The target was an HMA domain-containing protein from a Thermotogota bacterium.

Target sequence: MMNRLHILQFSQQLEESQAREIESLLEKLEGVIQAGVDADAGTLEVEYDDAVVSKFQIADFLKSHGYSVRV

Starting nanobody, numbered sequentially along the chain: QVQLVESGGGLVQAGGSLRLSCAASGSISSFNIMGWYRQAPGKQRELVAAINSGDDLLYADSVKGRFTISRDNAKNTVYLQMNSLKPGDTAVYYCNLAQFVNRRLEKYWGQGTQVTVSS

Backbone model:
């Protein structure tokens, strides 16, 4: 098990409701331990088990729900 | 509750350098993410640089190659070395520490330090 903590930048402005939705979506993704979204800064702070999920898979998951992050 | 005190801001000519410091009132080793943000008048606050507990780094494109974030856990201090400063770097710079508490990310902010870059 190797936990990673990574900061990703969203490519779009976020509303607070979108930030809460993203956090809820990530809680359901296997391997994601914790996630916090700062809507004002447009950032995602995510802790994940890199033996289970990669930062690229997290980005792809978000993209499939309409949210783009730079990796 | 941790308190943050920024220092090192000031007036500097374009091309110059400044080193910002953020002293925490407690251990920073318990924090997941440490960072610097800035806000210029009439603009939204933006991320400048961040470093996590595993030394992963994130820089805004506008500062890559010019700014370096670092930390000293023994001194409970986060630094921002700013080189090749430009008038567009003029802003109030805020230190930020974040940690997960009960699966929620809690952020702590300093009061900010003014950086003014003259042409």
């Amino acid at each position: 098990m190797m936990n990673r903590l990574h900061i990703l930048q969203f490519s779009q402005q976020l509303e607070e409701s979108q930030a809460r939705e993203i956090e809820s979506l990530l809680e359901k993704l296997e391997g994601v331990i914790q996630a916090g979204v700062d809507a004002d800064a447009g950032t995602l702070e995510v802790e994940y088990d890199d033996a289970v999920v990669s930062k690229f898979q997290i980005a792809d998951f978000l993209k499939s729900h309409g949210y783009s992050v730079r990796v | 509750q941790v308190q943050l005190v920024e220092s090192g801001g000031g007036l500097v000519q374009a091309g110059g350098s400044l080193r910002l410091s953020c002293a925490a009132s407690g251990s920073i080793s318990s924090f997941n993410i440490m960072g610097w943000y800035r806000q210029a008048p009439g603009k939204q606050r933006e991320l400048v640089a961040a470093i996590n507990s595993g030394d992963d780094l994130l820089y805004a494109d506008s500062v890559k190659g010019r700014f370096t974030i670092s930390r000293d856990n023994a001194k409970n201090t986060v630094y921002l070395q700013m080189n090749s400063l430009k008038p567009g770097d003029t802003a109030v710079y805020y230190c930020n520490l974040a940690q997960f508490v009960n699966r929620r990310l809690e952020k702590y902010w300093g009061q900010g330090t003014q950086v003014t870059v003259s042409s």

All structures and effects on binding described here were computed, not measured, and reflect how a structure prediction model judged the interface.

## Trial 1: N32Y+N52P+K107S

On the computed evidence, N32Y+N52P+K107S was neutral for binding. Binder Pro52 lay against target His6 but could not donate Asn52's hydrogen bond to the target Leu5 backbone, and Ser107 gave up a salt bridge to target Asp38. Tyr32, like Asn32, only grazed target Leu5. The pose shifted, bringing binder Phe31 onto target Arg4, Leu5 and Glu47, which may have offset the losses. The starting design remained the running best.

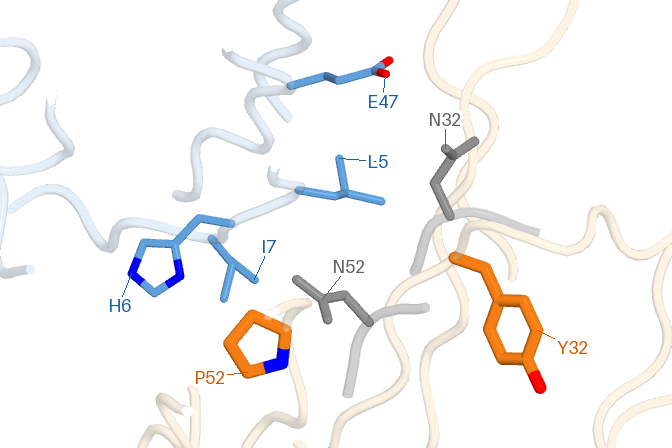
N52P and N32Y near target Leu5, His6, Ile7 and Glu47, with old side chains gray, new ones orange and target residues blue. In every panel, a dashed line is a polar contact in that particular model; some don't hold up in repeat predictions, and the text doesn't count them.

## Trial 2: N52G+D56T+L105G

N52G+D56T+L105G made predicted binding little different and was not kept. Neither glycine held a contact, but binder Thr56 hydrogen-bonded to target His6 and took over the bond to the Leu5 backbone. In a shifted pose, binder Phe31 also reached target Asn3, Arg4 and Leu5, so gains and losses plausibly cancelled.

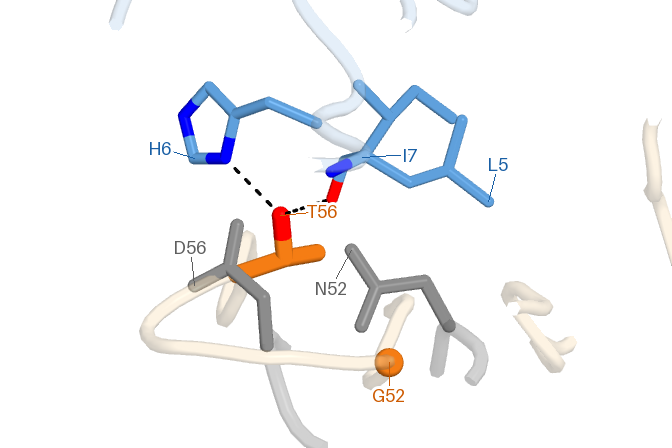
D56T and N52G beside target Leu5, His6 and Ile7.

## Trial 3: F100N

With F100N, the binder was expected to bind less avidly. Phe100 in CDR3 had covered target Gln34, Ala35, Gly36 and Glu45, and the mutant could not be placed reliably. A small polar amide was probably a poor substitute for a broad nonpolar ring on these strands.

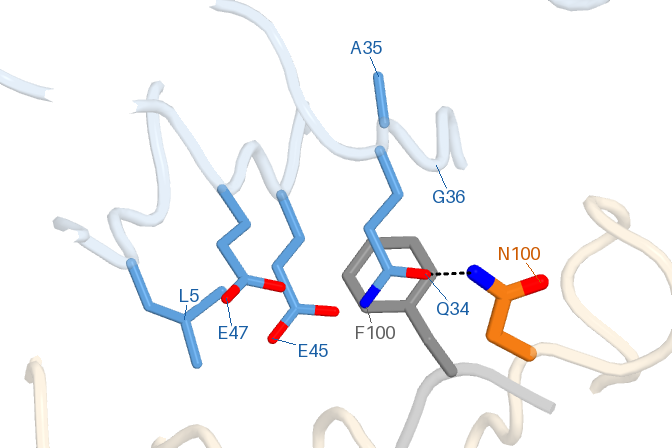
F100N near target Gln34, Ala35, Gly36 and Glu45.

## Trial 4: K107L

K107L was judged a loss for predicted binding. It removed the positive charge that binder Lys107 had paired with target Asp38, and no dependable pose emerged. This suggested that the salt bridge helped to anchor CDR3, although trial 1 had tolerated its loss alongside other mutations.

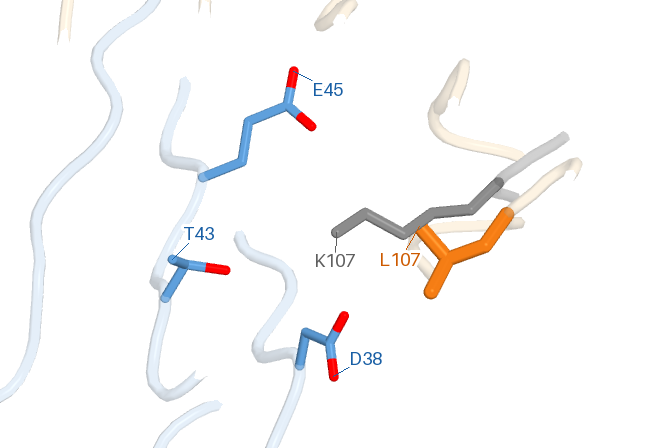
K107L beside target Asp38, Thr43 and Glu45.

## Trial 5: I33V+F100S+L105D

I33V+F100S+L105D made modelled binding weaker. The shorter binder Val33 kept target Ile7 but lost Glu45, while Ser100 and Asp105 no longer held the target strand around Gly36. Reduced nonpolar coverage was a likely cause, though the three effects could not be separated.

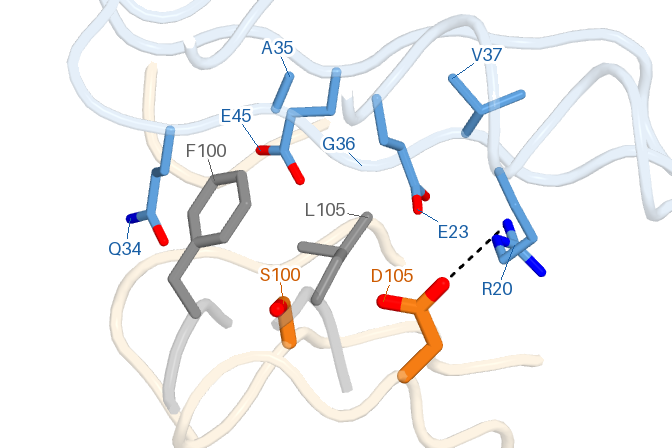
F100S and L105D near target Gln34, Ala35, Gly36 and Glu45.

## Trial 6: K107Y

With K107Y, the binder was predicted to hold the target less tightly. Tyrosine can donate a hydrogen bond but lacks lysine's charge for pairing with target Asp38, and the pose became uncertain. Bulk and polarity apparently did not replace that charge, and the starting design still stood.

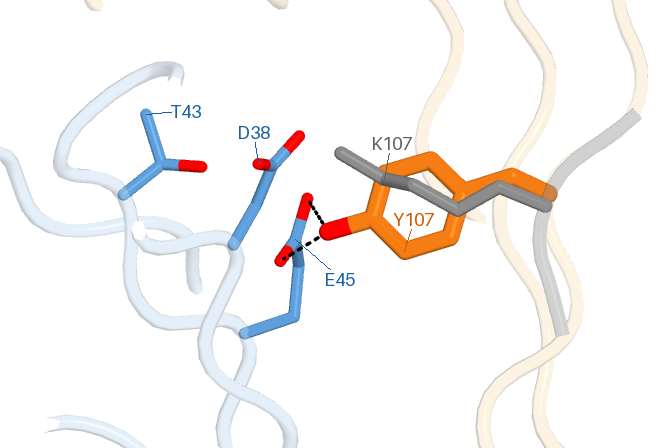
K107Y beside target Asp38, Thr43 and Glu45.

## Trial 7: L58F+E106Q

L58F+E106Q was a computed gain for binding and became the running best. In CDR2, Leu58 had touched only target Ile7, whereas the larger Phe58 spanned His6 and Ile7, although binder Asp56 lost its hydrogen bond to that histidine. Binder position 106 made no lasting contact in either form. The ring was therefore the likelier contributor, but neither mutation was tested alone.

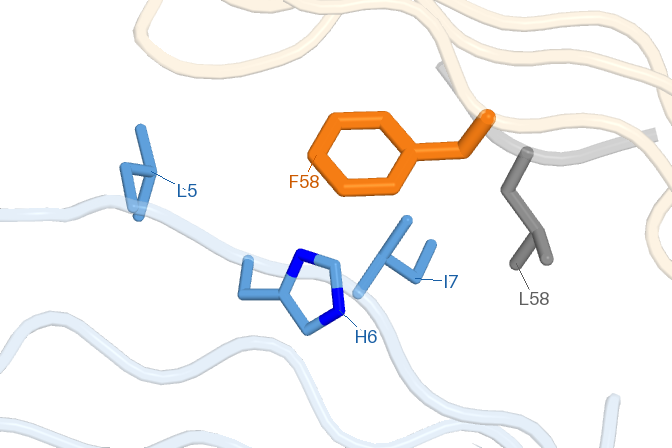
L58F beside target Leu5, His6 and Ile7.

## Trial 8: F58V

F58V made predicted binding weaker than that of the new running best. Valine only brushed target His6 and Ile7, and a new salt bridge from binder Asp56 to target Arg4 did not make up the difference. Position 58 appeared to need more reach than valine offered.

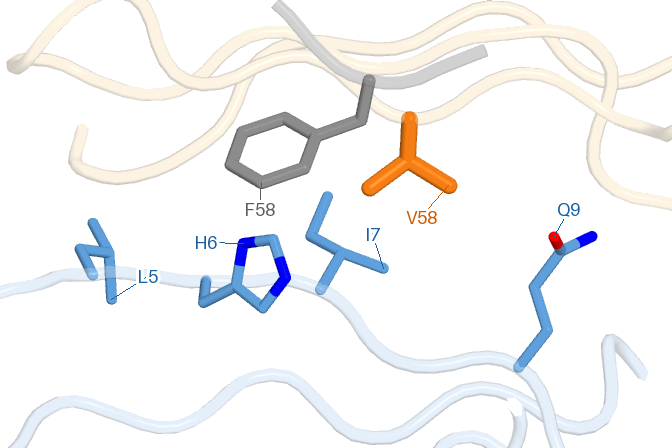
F58V near target Leu5, His6, Ile7 and Gln9.

## Trial 9: D56N+F100I+R103N

With D56N+F100I+R103N, the binder was expected to bind less avidly. All three new residues made contacts: Asn56 with target His6, Ile100 with target Gln34 to Gly36 and Glu45, and Asn103 through a hydrogen bond to the target Ala35 backbone. However, the pose shifted, taking binder Asn32 and Ile33 off target Leu5 and placing binder Arg104 near the like charge of target Arg20. These indirect costs may have outweighed the local gains.

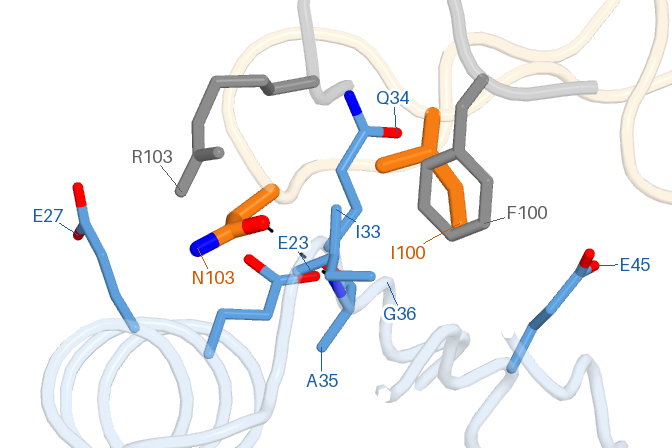
F100I and R103N near target Gln34, Ala35, Gly36 and Glu45.

## Trial 10: N96L+R103S

N96L+R103S counted as a loss for modelled binding. Binder position 96 had no stable contact before or after, and Ser103, like Arg103, only skimmed the target near Glu27 and Gln34. Binder Phe58 left target His6, but the contacts did not clearly explain the result.

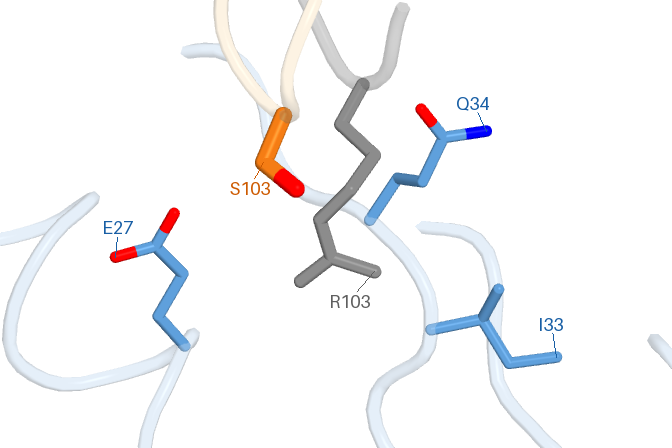
R103S near target Glu27, Ile33 and Gln34.

## Trial 11: I33K

I33K made predicted binding much weaker. Binder Ile33 in CDR1 had rested on target Leu5 and Glu45. Lysine formed a salt bridge with Glu45 and touched target Ile7, but it left Leu5, and binder Phe58 lost target His6. The site seemed to favor branched nonpolar packing over a charge, even a paired one.

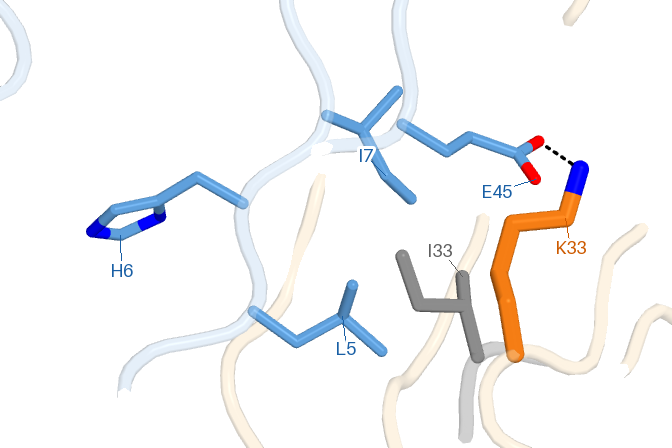
I33K among target Leu5, His6, Ile7 and Glu45.

## Trial 12: F100L+R103H

With F100L+R103H, the binder was predicted to bind far less avidly. Binder Phe100 had lain on target Gln34 and Ala35, with Arg103 loosely alongside, and the mutant gave no trustworthy pose. Leucine preserved nonpolar character, so the flat ring may have mattered, although R103H could also have been responsible.

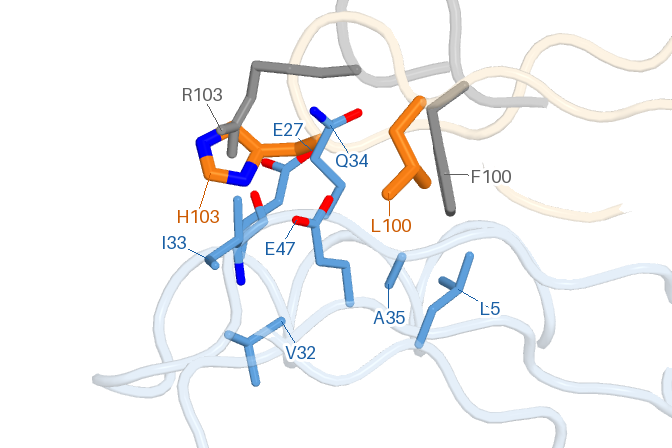
F100L and R103H near target Glu27, Ile33, Gln34 and Ala35.

## Trial 13: F100Q+R103L

F100Q+R103L was a large computed loss for binding. It put a polar amide in place of the ring over target Gln34 and Ala35 and removed the charge at binder position 103. The pose was too uncertain to assign new contacts, but the result fitted a preference for phenylalanine at position 100.

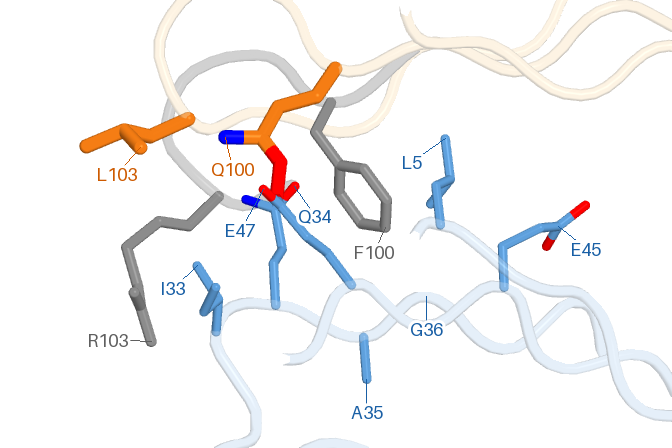
F100Q and R103L near target Ile33, Gln34, Ala35 and Gly36.

## Trial 14: K107L

K107L, now on the L58F+E106Q background, made modelled binding much weaker. Here binder Lys107 had formed salt bridges with both Asp38 and Glu45 of the target, and leucine again left the pose unresolved. Losing both acidic partners may explain why the penalty exceeded that in trial 4.

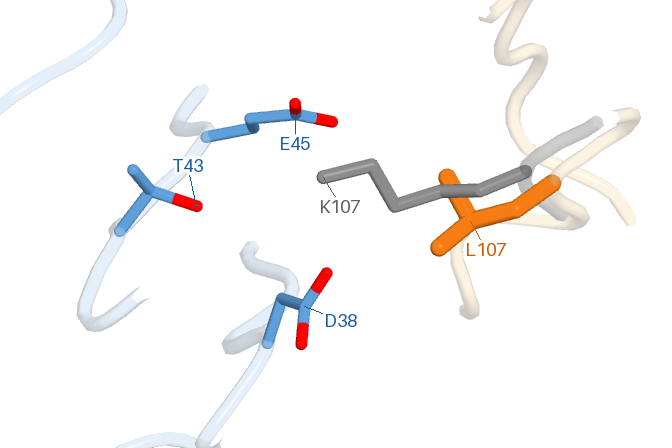
K107L near target Asp38, Thr43 and Glu45.

## Trial 15: S29P

With S29P, the binder was expected to bind far more avidly, and it became the running best. Neither Ser29 nor Pro29 held a target contact. Nearby binder Phe31, however, settled onto target Asn3, Arg4 and Leu5, while binder Asn32 left Leu5 and Phe58 left target His6 and Ile7. Proline restricts the backbone and may have reshaped CDR1 to present Phe31. Similar Phe31 contacts had brought no net gain in trial 2, where other contacting side chains were removed.

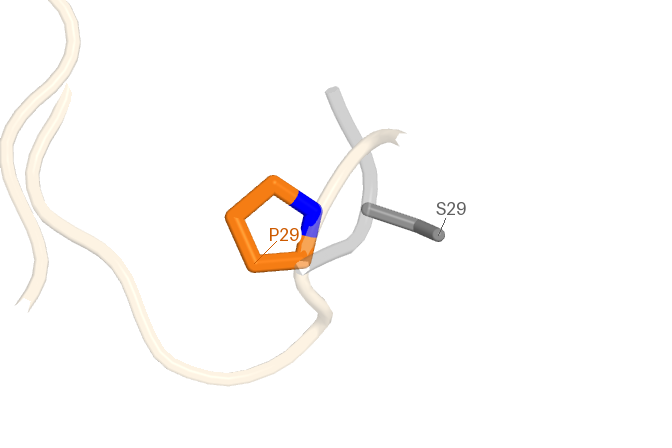
S29P in the binder, with no target residue close enough to be drawn.

## Trial 16: P29A+F31L+L57A

P29A+F31L+L57A was a predicted gain for binding and was carried forward. Binder Leu31 retained Phe31's contacts with target Asn3, Leu5 and Glu47 but not Arg4, while binder positions 29 and 57 remained without stable contacts. The contacts did not explain the gain or single out a mutation. Proline was evidently not required to keep position 31 engaged in this combination.

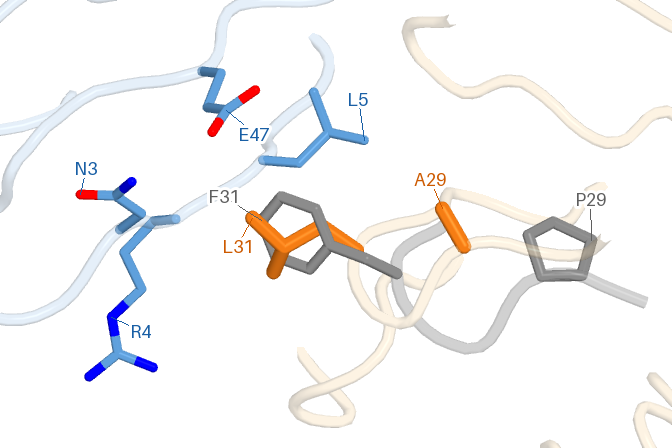
F31L and P29A with target Asn3, Arg4, Leu5 and Glu47.

## Trial 17: N32L+I33Y+A98N

N32L+I33Y+A98N made computed binding much weaker. Binder Tyr33 kept isoleucine's contacts with target Leu5, His6 and Ile7 and added a hydrogen bond to the Ile7 backbone. Asn98 hydrogen-bonded to target Glu45, which Ala98 had simply rested against, and Leu32 still only grazed target Leu5. Meanwhile binder Leu31 lost target Asn3 and Leu5, and Phe58 lost target Val71. The bulkier residues may have displaced packing worth more than the new bonds.

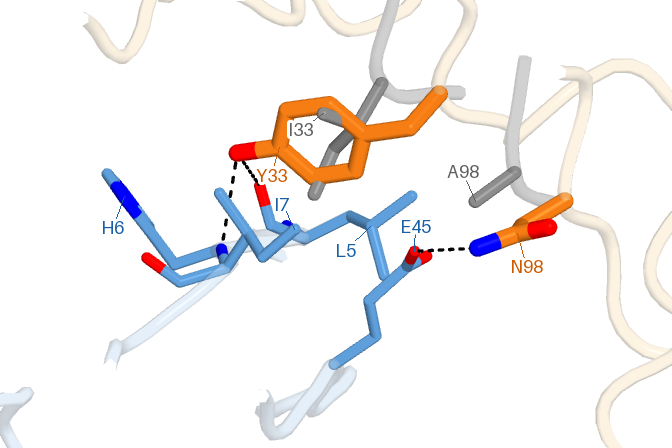
I33Y and A98N among target Leu5, His6, Ile7 and Glu45.

## Final design

The best design came from trial 16 and carried S29A+F31L+L57A+L58F+E106Q relative to the start. Its predicted binding was far better, and its interface was modelled with confidence.

Final sequence: QVQLVESGGGLVQAGGSLRLSCAASGSIASLNIMGWYRQAPGKQRELVAAINSGDDAFYADSVKGRFTISRDNAKNTVYLQMNSLKPGDTAVYYCNLAQFVNRRLQKYWGQGTQVTVSS

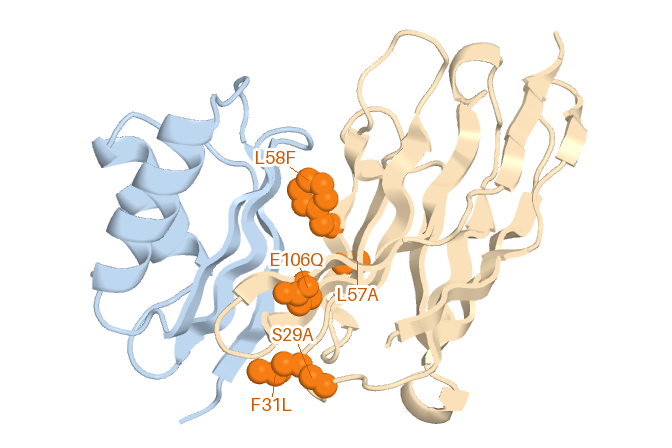
The final complex, with the target pale blue, the binder pale orange and side chains that differ from the start as orange spheres.

## What the target favored

The predictions favored nonpolar coverage of the target's strands, supported by salt bridges. In CDR3, they preferred phenylalanine at position 100, over target Gln34 and Ala35, and a positively charged lysine at 107, paired with target Asp38 and Glu45. In CDR1, they preferred isoleucine at 33, against target Leu5 to Ile7, and a nonpolar residue at 31 that reached target Asn3 and Leu5, accompanied by proline or alanine at 29.

At binder position 58, phenylalanine was favored over valine and finally lay against target Gln9, Arg70 and Val71. The final interface also retained binder Asn52's hydrogen bond to the target Leu5 backbone and binder Asp61's salt bridge to target Arg70.

The predictions argued against replacing binder Phe100, removing the charge at 107 on its own, shortening 58 or placing lysine at 33, and possibly against extra bulk at 33 and 98. New hydrogen bonds and salt bridges did not improve predicted binding when they came at the expense of existing nonpolar packing.